Shaping a helical minibinder against type-1 fimbrial protein subunit A

An isoleucine on a strand marked the center of this site, a hydrophobic foothold among loops rich in aspartate. It belonged to the target, type-1 fimbrial protein subunit A from Enterobacterales. All structures and binding effects here were computed, and only experiments could confirm them.

The target sequence: MKLNKVAVIFGTMMIMSAGIAHAADGDGGGGDKKTTTVSGGTVHFRGSLVDAACAVSSDSSDQIVTMGQYTLHHFKKIGDKSGSVPFKIKLEDCDSTVASTAAMAFIGQQDSVKKDLLAIDTGSGNTSTATGVAIQILDESSKALTPDGATFSTPHKLIDGMNILSFSAQYVSTSATPTAGEANADATFIMQYQ

The starting binder, 79 residues long: SEKERELREELEDYRRKRRMYREMYRMHYDQAVEVLREKGMITSEEDKRKLKRLRQMMKIVKQNDKDVEEKEKELEAAQ

Co-folded model of the target and the binder:
Amino acid sequence: MKLNKVAVIFGTMMIMSAGIAHAADGDGGGGDKKTTTVSGGTVHFRGSLVDAACAVSSDSSDQIVTMGQYTLHHFKKIGDKSGSVPFKIKLEDCDSTVASTAAMAFIGQQDSVKKDLLAIDTGSGNTSTATGVAIQILDESSKALTPDGATFSTPHKLIDGMNILSFSAQYVSTSATPTAGEANADATFIMQYQ
Amino acid sequence: SEKERELREELEDYRRKRRMYREMYRMHYDQAVEVLREKGMITSEEDKRKLKRLRQMMKIVKQNDKDVEEKEKELEAAQ
């Protein structure tokens, strides 16, 4: 025998169906253009004001740099490098009377073998992660930037309004026998205005 | 001594980095908390990246705290 819960549900639906049938007998719908107001959703406004010479553009504050895919044949000995991949940081609302230059430093996990390099993640959820490689970050002058928060890029002279800081990233072998896998990393950056 | 002076300079550098790393940790913590306050859960790849950066920053802070402690011991031994 079916449960009482099932019978109650069907009985309720029959009652509601009768009510729906009365509504359906009314108008054809398309002829009644009435104002309908329903709840839509919520909009959240987030932002900040900073006491600095520039504001970092929102599309630069959480950027993804696609490094590409490289075969292990690129990495036959320690210090072998991939091709470099450019990326940029946009500064907005710059006031050159507040500071004449801007420079950046990166903060990330330093590689255990080559401390001047950004370590590759061993993030959970990945089945395999590359080993024996790390990421080198370079500024526009090809200066290597250790991701320790204390190695600043060559100062960029500020103009009023928008300024663009250019960087590049490349894989560097830290082992004679690197292994294939995902090779991802993250870095936070800080600004220095002088 | 010259050795003691060098150790004090290194310790000051590690302590400066400690303040900066803890500040950056707080920033990543606030971003992660904001996601949970607004959504109640981690749902997007962008939100997952925020949590990942927080975990990474925690590791950096922990390692630097150990480095500071080690340098403090080295300085004490050199005095």
């Amino acid at each position: 025998m079916k449960l009482n819960k099932v019978a109650v549900i069907f009985g309720t639906m029959m009652i509601m169906s009768a009510g729906i049938a009365h509504a359906a007998d009314g108008d054809g719908g398309g002829g009644d253009k009435k104002t309908t107001t329903v709840s839509g959703g919520t909009v959240h406004f987030r932002g900040s004001l900073v006491d600095a010479a520039c504001a970092v553009s929102s599309d630069s504050s959480d950027q993804i740099v696609t490094m590409g895919q490289y075969t292990l044949h690129h990495f036959k000995k320690i210090g072998d490098k991939s091709g470099s991949v450019p990326f940029k940081i946009k500064l907005e609302d710059c006031d050159s009377t507040v500071a004449s230059t801007a420079a950046m430093a990166f903060i990330g996990q330093q590689d255990s073998v080559k401390k001047d390099l950004l370590a590759i993640d061993t993030g959970s959820g990945n089945t395999s992660t590359a080993t024996g490689v790390a990421i080198q970050i370079l500024d526009e002058s090809s200066k290597a930037l250790t991701p320790d928060g204390a190695t600043f890029s060559t100062p960029h002279k500020l103009i009023d309004g928008m300024n663009i800081l250019s960087f590049s990233a490349q894989y560097v072998s830290t082992s004679a026998t690197p292994t294939a896998g995902e090779a991802n990393a993250d870095a936070t950056f800080i600004m220095q205005y002088q | 001594s010259e050795k003691e002076r060098e150790l004090r300079e290194e310790l000051e550098d590690y302590r400066r980095k400690r303040r900066m790393y803890r500040e950056m940790y707080r920033m990543h913590y606030d971003q992660a908390v904001e996601v949970l306050r607004e959504k109640g859960m981690i749902t997007s790849e962008e939100d997952k990246r925020k949590l990942k950066r927080l975990r990474q920053m925690m590791k950096i802070v922990k390692q630097n705290d150990k480095d500071v402690e080690e340098k403090e011991k080295e300085l004490e031994a050199a005095q």

The binder's first helix laid Met20, Tyr21 and Met24 against that isoleucine, Ile107. Its second helix added Met57 there and turned basic side chains toward the target's Asp62, Asp121 and Asp186. Each candidate was compared with the working design, the best one up to that point.

The first candidate, M24V, shortened a methionine resting on the target's Ile107 and Ile190. The mutation was predicted to be beneficial and entered the working design. Val24 kept the Ile107 contact and the binder's Met20 reached Ile190, although its Ile60 lost touch with target Gln109. The smaller side chain may have given Met20 room to settle.

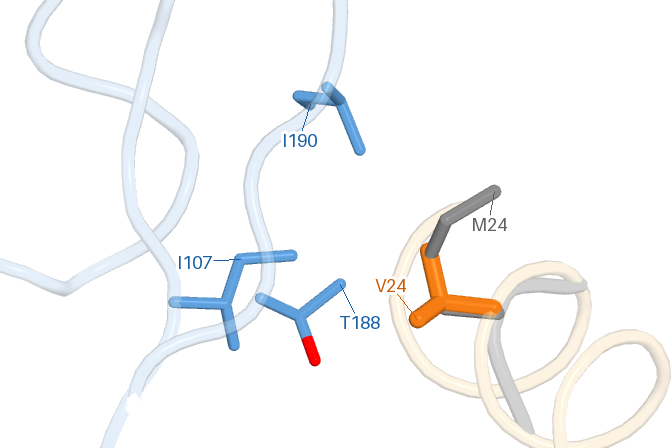
M24V beside target Ile107, Thr188 and Ile190, with the old binder overlaid on the new pose, the old side chain gray, the new one orange and target residues blue. Each close-up shows one of several predicted models, with close polar atoms joined by dashes; the description keeps to bonds found in a majority of the models.

R49V+K62V changed the second helix, where Arg49 formed a salt bridge with target Asp62 and Lys62 had no lasting partner. The pair was predicted to be deleterious. Neither valine engaged the target, and the binder's Lys52 stopped packing against Asp186. The lost bridge was a plausible cause, though the mutations were not separated.

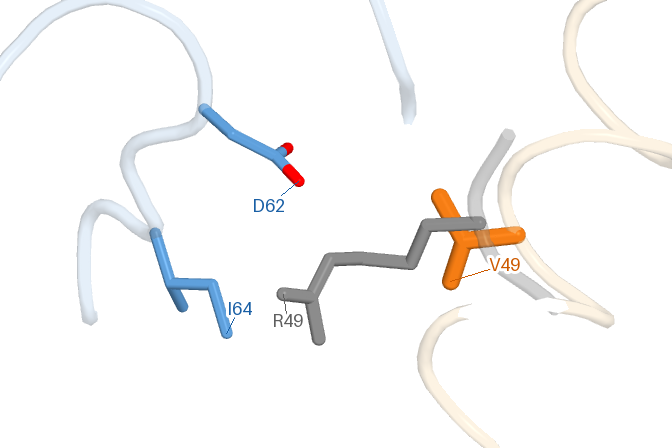
R49V near target Asp62 and Ile64.

R53Y replaced another second-helix arginine paired with target Asp62. Its predicted effect was neutral, so arginine stayed. The tyrosine hydrogen-bonded to Asp62 and lay against both it and Asp186, perhaps repaying the loss of charge.

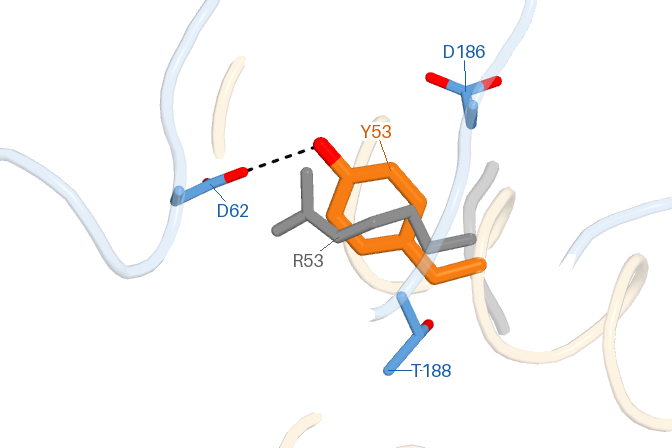
R53Y with target Asp62, Asp186 and Thr188.

Farther along that helix, I60Y enlarged an isoleucine that sat against target Gly108. This was predicted to be strongly deleterious, and no reliable binding arrangement emerged. Packing on glycine brings a side chain close to the backbone, probably too close here for a ring.

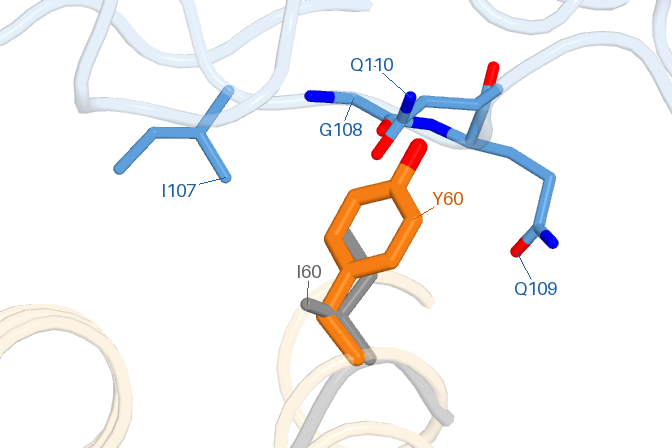
I60Y overlaid on the earlier pose, near target Ile107, Gly108 and Gln109.

R53K offered target Asp62 a lysine in place of its arginine partner. The swap was predicted to be deleterious. The salt bridge survived, so the contacts did not explain the result, but positive charge alone was apparently insufficient.

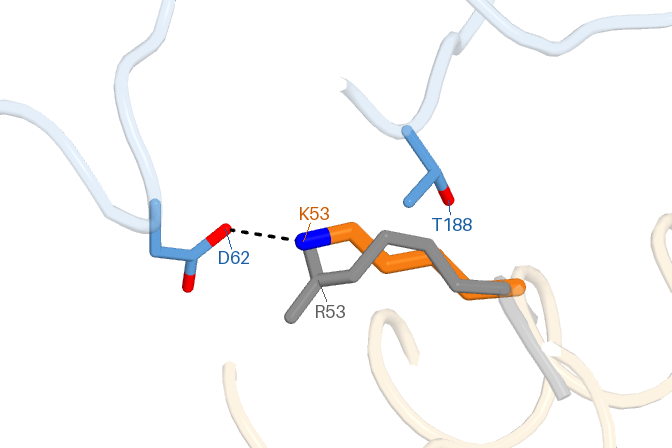
R53K beside target Asp62 and Thr188.

L36I+Q56Y altered Leu36, which lay off the interface, and Gln56, which leaned on target Asp186 from the second helix. Together they were predicted to be deleterious, leaving the binder's placement uncertain. Tyrosine might have crowded the interface, or isoleucine might have disturbed the first helix.

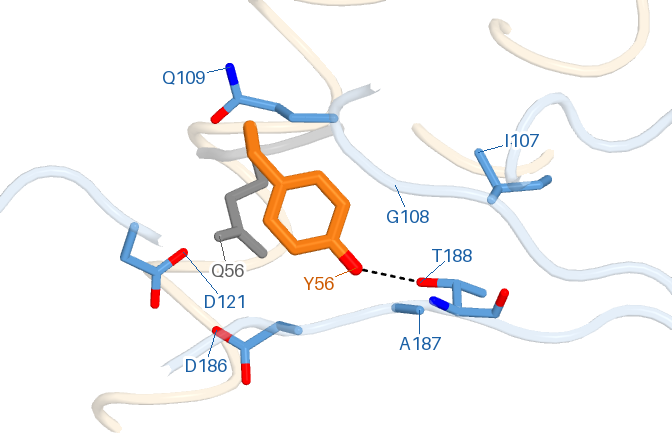
Q56Y among target Gln109, Asp121 and Asp186.

Y25E put an acid on the first helix, where tyrosine had made no consistent target contact. It was predicted to be neutral and was not kept. The binder shifted, but Glu25 found no partner either, as might be expected outside the interface.

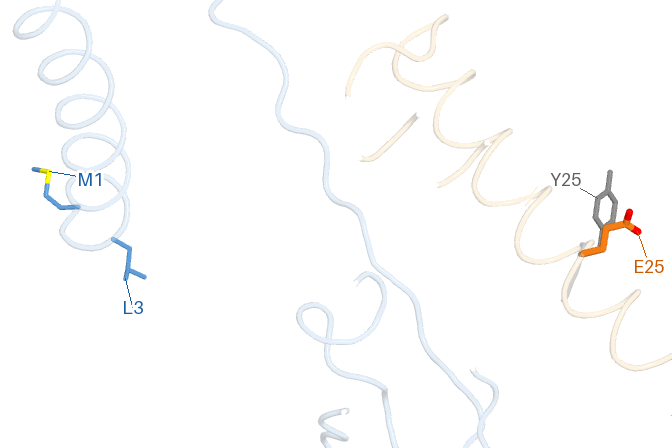
Y25E with target Met1 and Leu3.

V24M+Y25V changed that same tyrosine and returned Val24, then touching target Ile107, to methionine. The prediction was deleterious, with no dependable pose. That agreed with the earlier preference for valine at 24, although Val25 could have contributed.

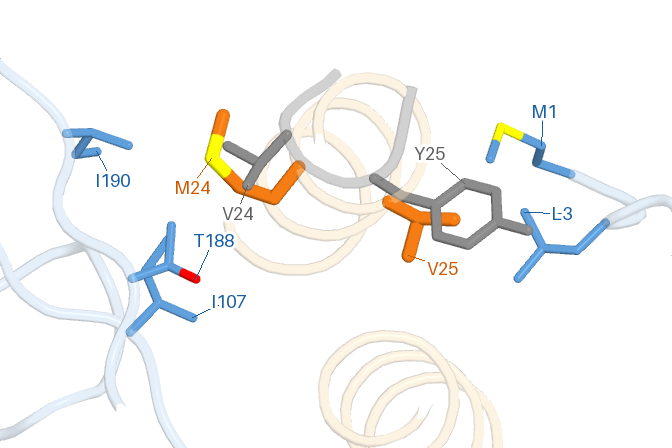
V24M+Y25V with target Ile107, Thr188 and Ile190.

Y21R+Y25L again replaced Tyr25, along with Tyr21, which packed against target Ile107 and Asp148 and hydrogen-bonded to the Asp148 backbone. This candidate was predicted to be strongly deleterious and could not be placed with confidence. Since position 25 had tolerated glutamate, losing Tyr21 seemed the likelier cause.

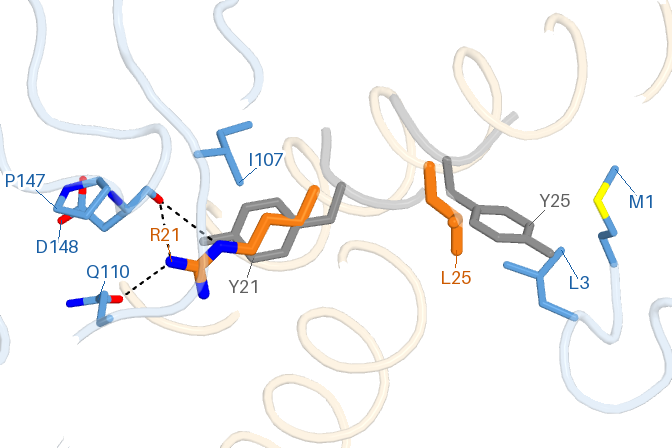
Y21R+Y25L near target Ile107, Pro147 and Asp148.

R53Y+I60H exchanged the arginine bridging to target Asp62 and the isoleucine against target Gly108. A strongly deleterious effect was predicted, and the complex was poorly defined. R53Y alone had been neutral, so suspicion fell on the histidine, another ring at position 60.

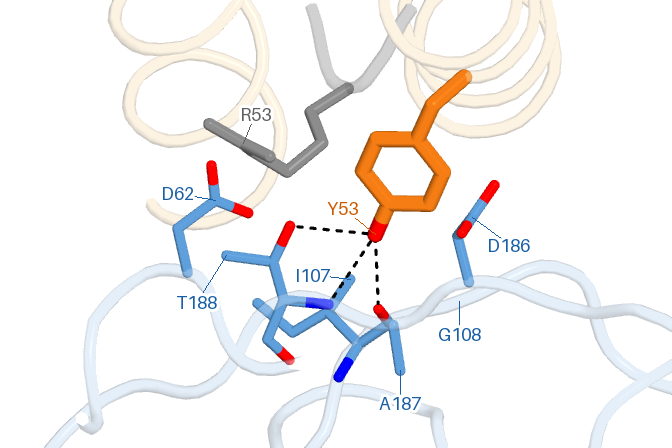
R53Y amid target Asp62, Ile107 and Asp186.

G40Y changed a glycine in the loop between the binder's helices, clear of the target. It was predicted to be strongly deleterious, with no convincing pose. Interface contacts offered no explanation, but glycine adopts backbone angles that other residues resist, and the turn may have needed them.

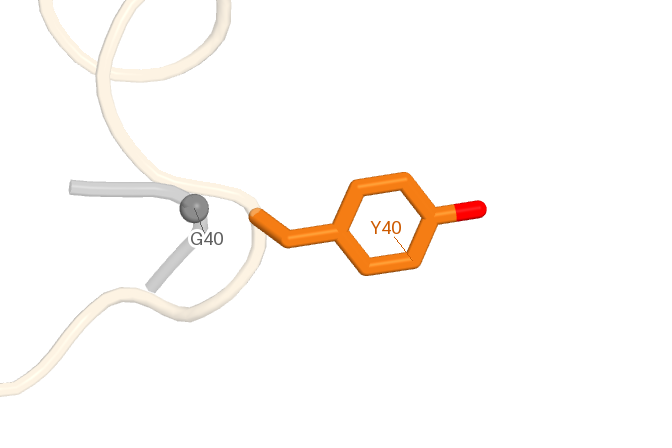
G40Y, with no target residue close enough to be drawn.

K17E+E38N altered first-helix residues held in salt bridges, Lys17 with target Asp148 and Glu38 with target Arg46. The combination was predicted to be strongly deleterious. No trustworthy pose remained. Glu17 would have faced a like charge, a likely penalty, though the share owed to Asn38 was unknown.

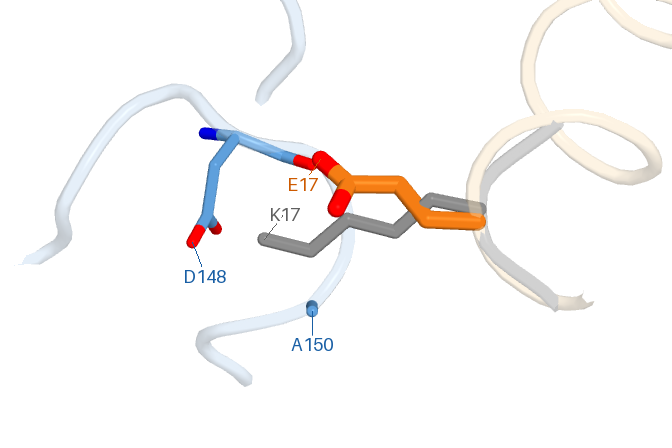
K17E overlaid on the earlier pose, beside target Asp148 and Ala150.

Q31E+Q56T replaced a glutamine on each helix: Gln31 had no regular partner, while Gln56 rested on target Asp186. The pair was predicted to be beneficial, and both joined M24V in the working design. Glu31 stayed off the target and Thr56 only grazed its Gln109, so the contacts neither explained the gain nor assigned it to one mutation.

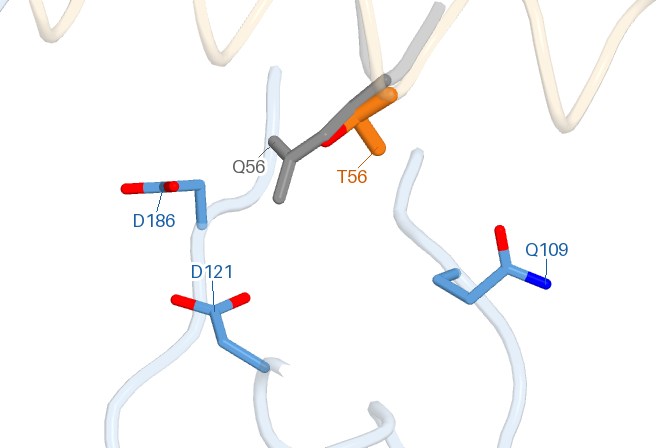
Q56T with target Gln109, Asp121 and Asp186.

I60V trimmed a carbon from the isoleucine, which by then touched target Gly108 and Gln109. This was predicted to be strongly beneficial and was carried forward. Valine kept those contacts, the binder's Thr56 packed against and hydrogen-bonded to target Asp186, and its Lys59 reached Gln109, although Met20 left target Ile190. The smaller residue probably let the helix sit closer to the loop, which would also account for the poor showing of rings here.

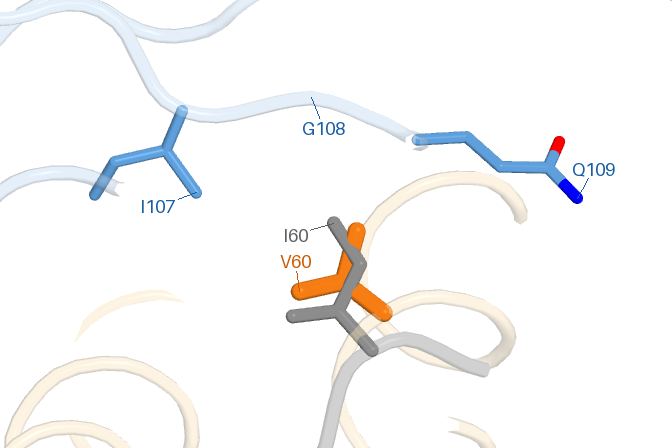
I60V against target Ile107, Gly108 and Gln109.

E46Y+R53V changed second-helix neighbors of target Asp62, the like-charged Glu46 and the salt-bridged Arg53. The predicted outcome was deleterious. Tyr46 lay against Asp62, Val53 scarcely reached target Thr188, and among other rearrangements the binder's Thr56 lost its hydrogen bond to Asp186. Giving up the arginine may have cost more than relieving the repulsion returned.

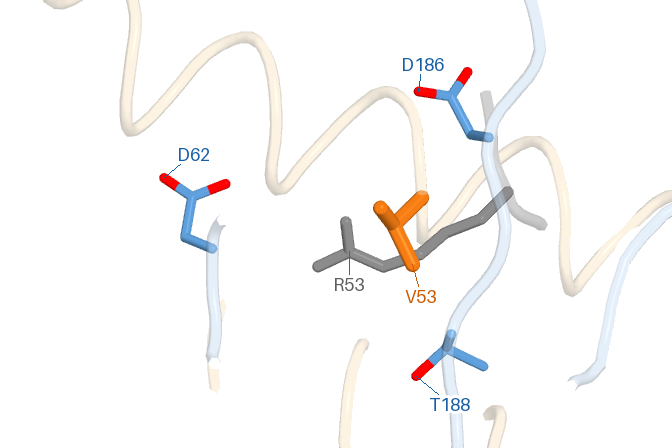
R53V near target Asp62, Asp186 and Thr188.

E38Q removed the charge from the glutamate paired with target Arg46. The change was predicted to be neutral, and the working design kept Glu38. Glutamine hydrogen-bonded to Arg46 and packed against it, apparently an adequate substitute, while the binder's Lys52 lost its packing on Asp121.

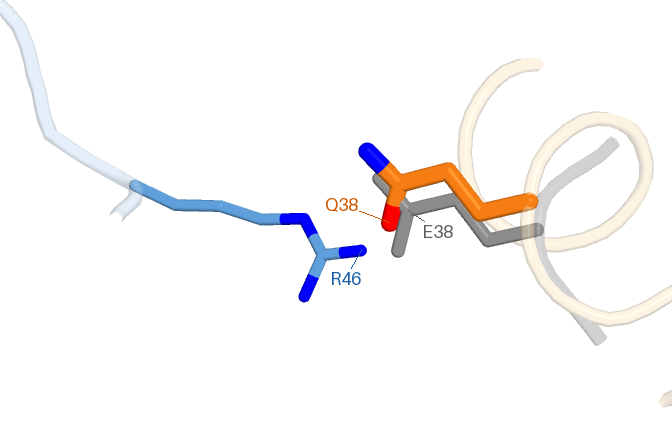
E38Q beside target Arg46.

Y21F took the hydroxyl from the tyrosine that lay on target Ile107 and Asp148 and bonded to the latter's backbone. It was predicted to be deleterious. Phenylalanine preserved the packing but lost the hydrogen bond, suggesting that the hydroxyl mattered in its own right.

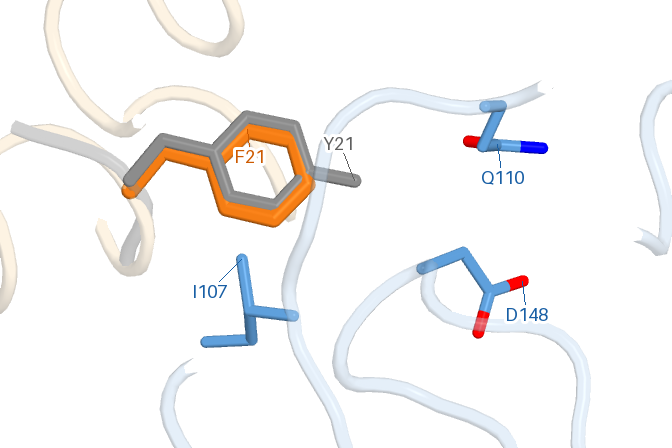
Y21F with target Ile107, Gln110 and Asp148.

M20I put a branched side chain where methionine covered target Ile107 and Gly149. The prediction was neutral, so methionine remained. Isoleucine only brushed those residues and Ile190, and the binder's Lys52 no longer packed against Asp121. Snug contact at position 20 seemed dispensable.

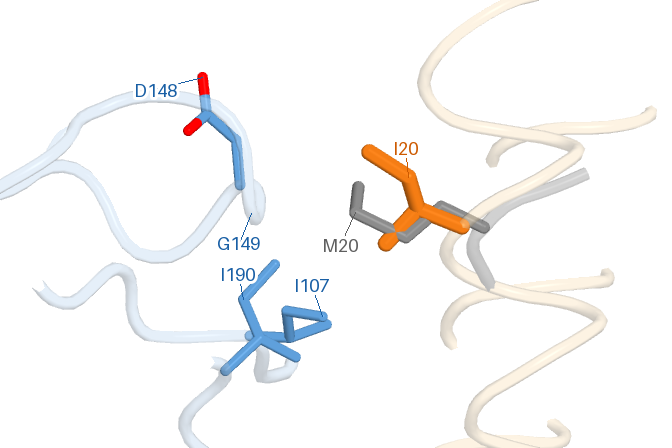
M20I among target Ile107, Gly149 and Ile190.

The best design overall was M24V+Q31E+Q56T+I60V, predicted to bind far better than the start and with a confidently modelled interface.

Its sequence: SEKERELREELEDYRRKRRMYREVYRMHYDEAVEVLREKGMITSEEDKRKLKRLRTMMKVVKQNDKDVEEKEKELEAAQ

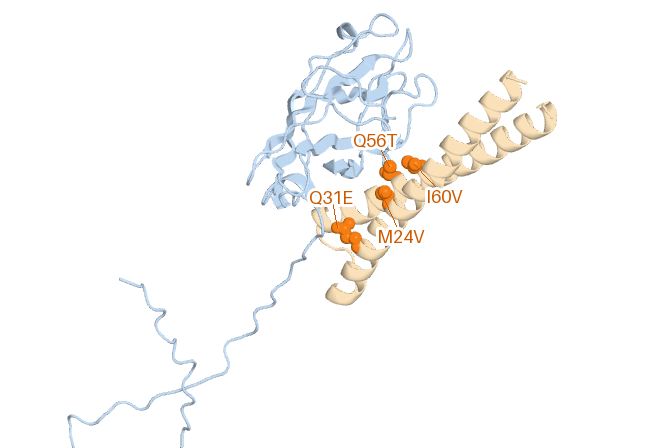
The final complex, with the target pale blue, the binder pale orange and side chains that differ from the start as orange spheres.

The predictions favored compact side chains where the binder approached the target closely. Val60 against the target's Gly108 and Gln109 was the clearest case, followed by Val24, which ended on target Thr188. Thr56 bonded to target Asp186, though it was only assessed alongside Glu31. The binder's Met20, Tyr21 and Met57 covered Ile107, with isoleucine tolerated at 20 and tyrosine preferred at 21 for its backbone hydrogen bond. His28, never varied, bonded to target Thr188.

Around that center, the favored design matched the target's charges, setting Lys17 against Asp148, Arg49 and Arg53 against Asp62, and Lys52 against Asp121 and Asp186. Tyrosine served about equally at 53, and either glutamate or glutamine at 38 suited target Arg46. The predictions argued against rings at binder position 60, lysine at 53, phenylalanine at 21 and tyrosine in place of the loop's Gly40. Less certainly, because the evidence came from paired mutations, they also disfavored an acid at 17, a bulky ring at 56 and valine at 49 or 53.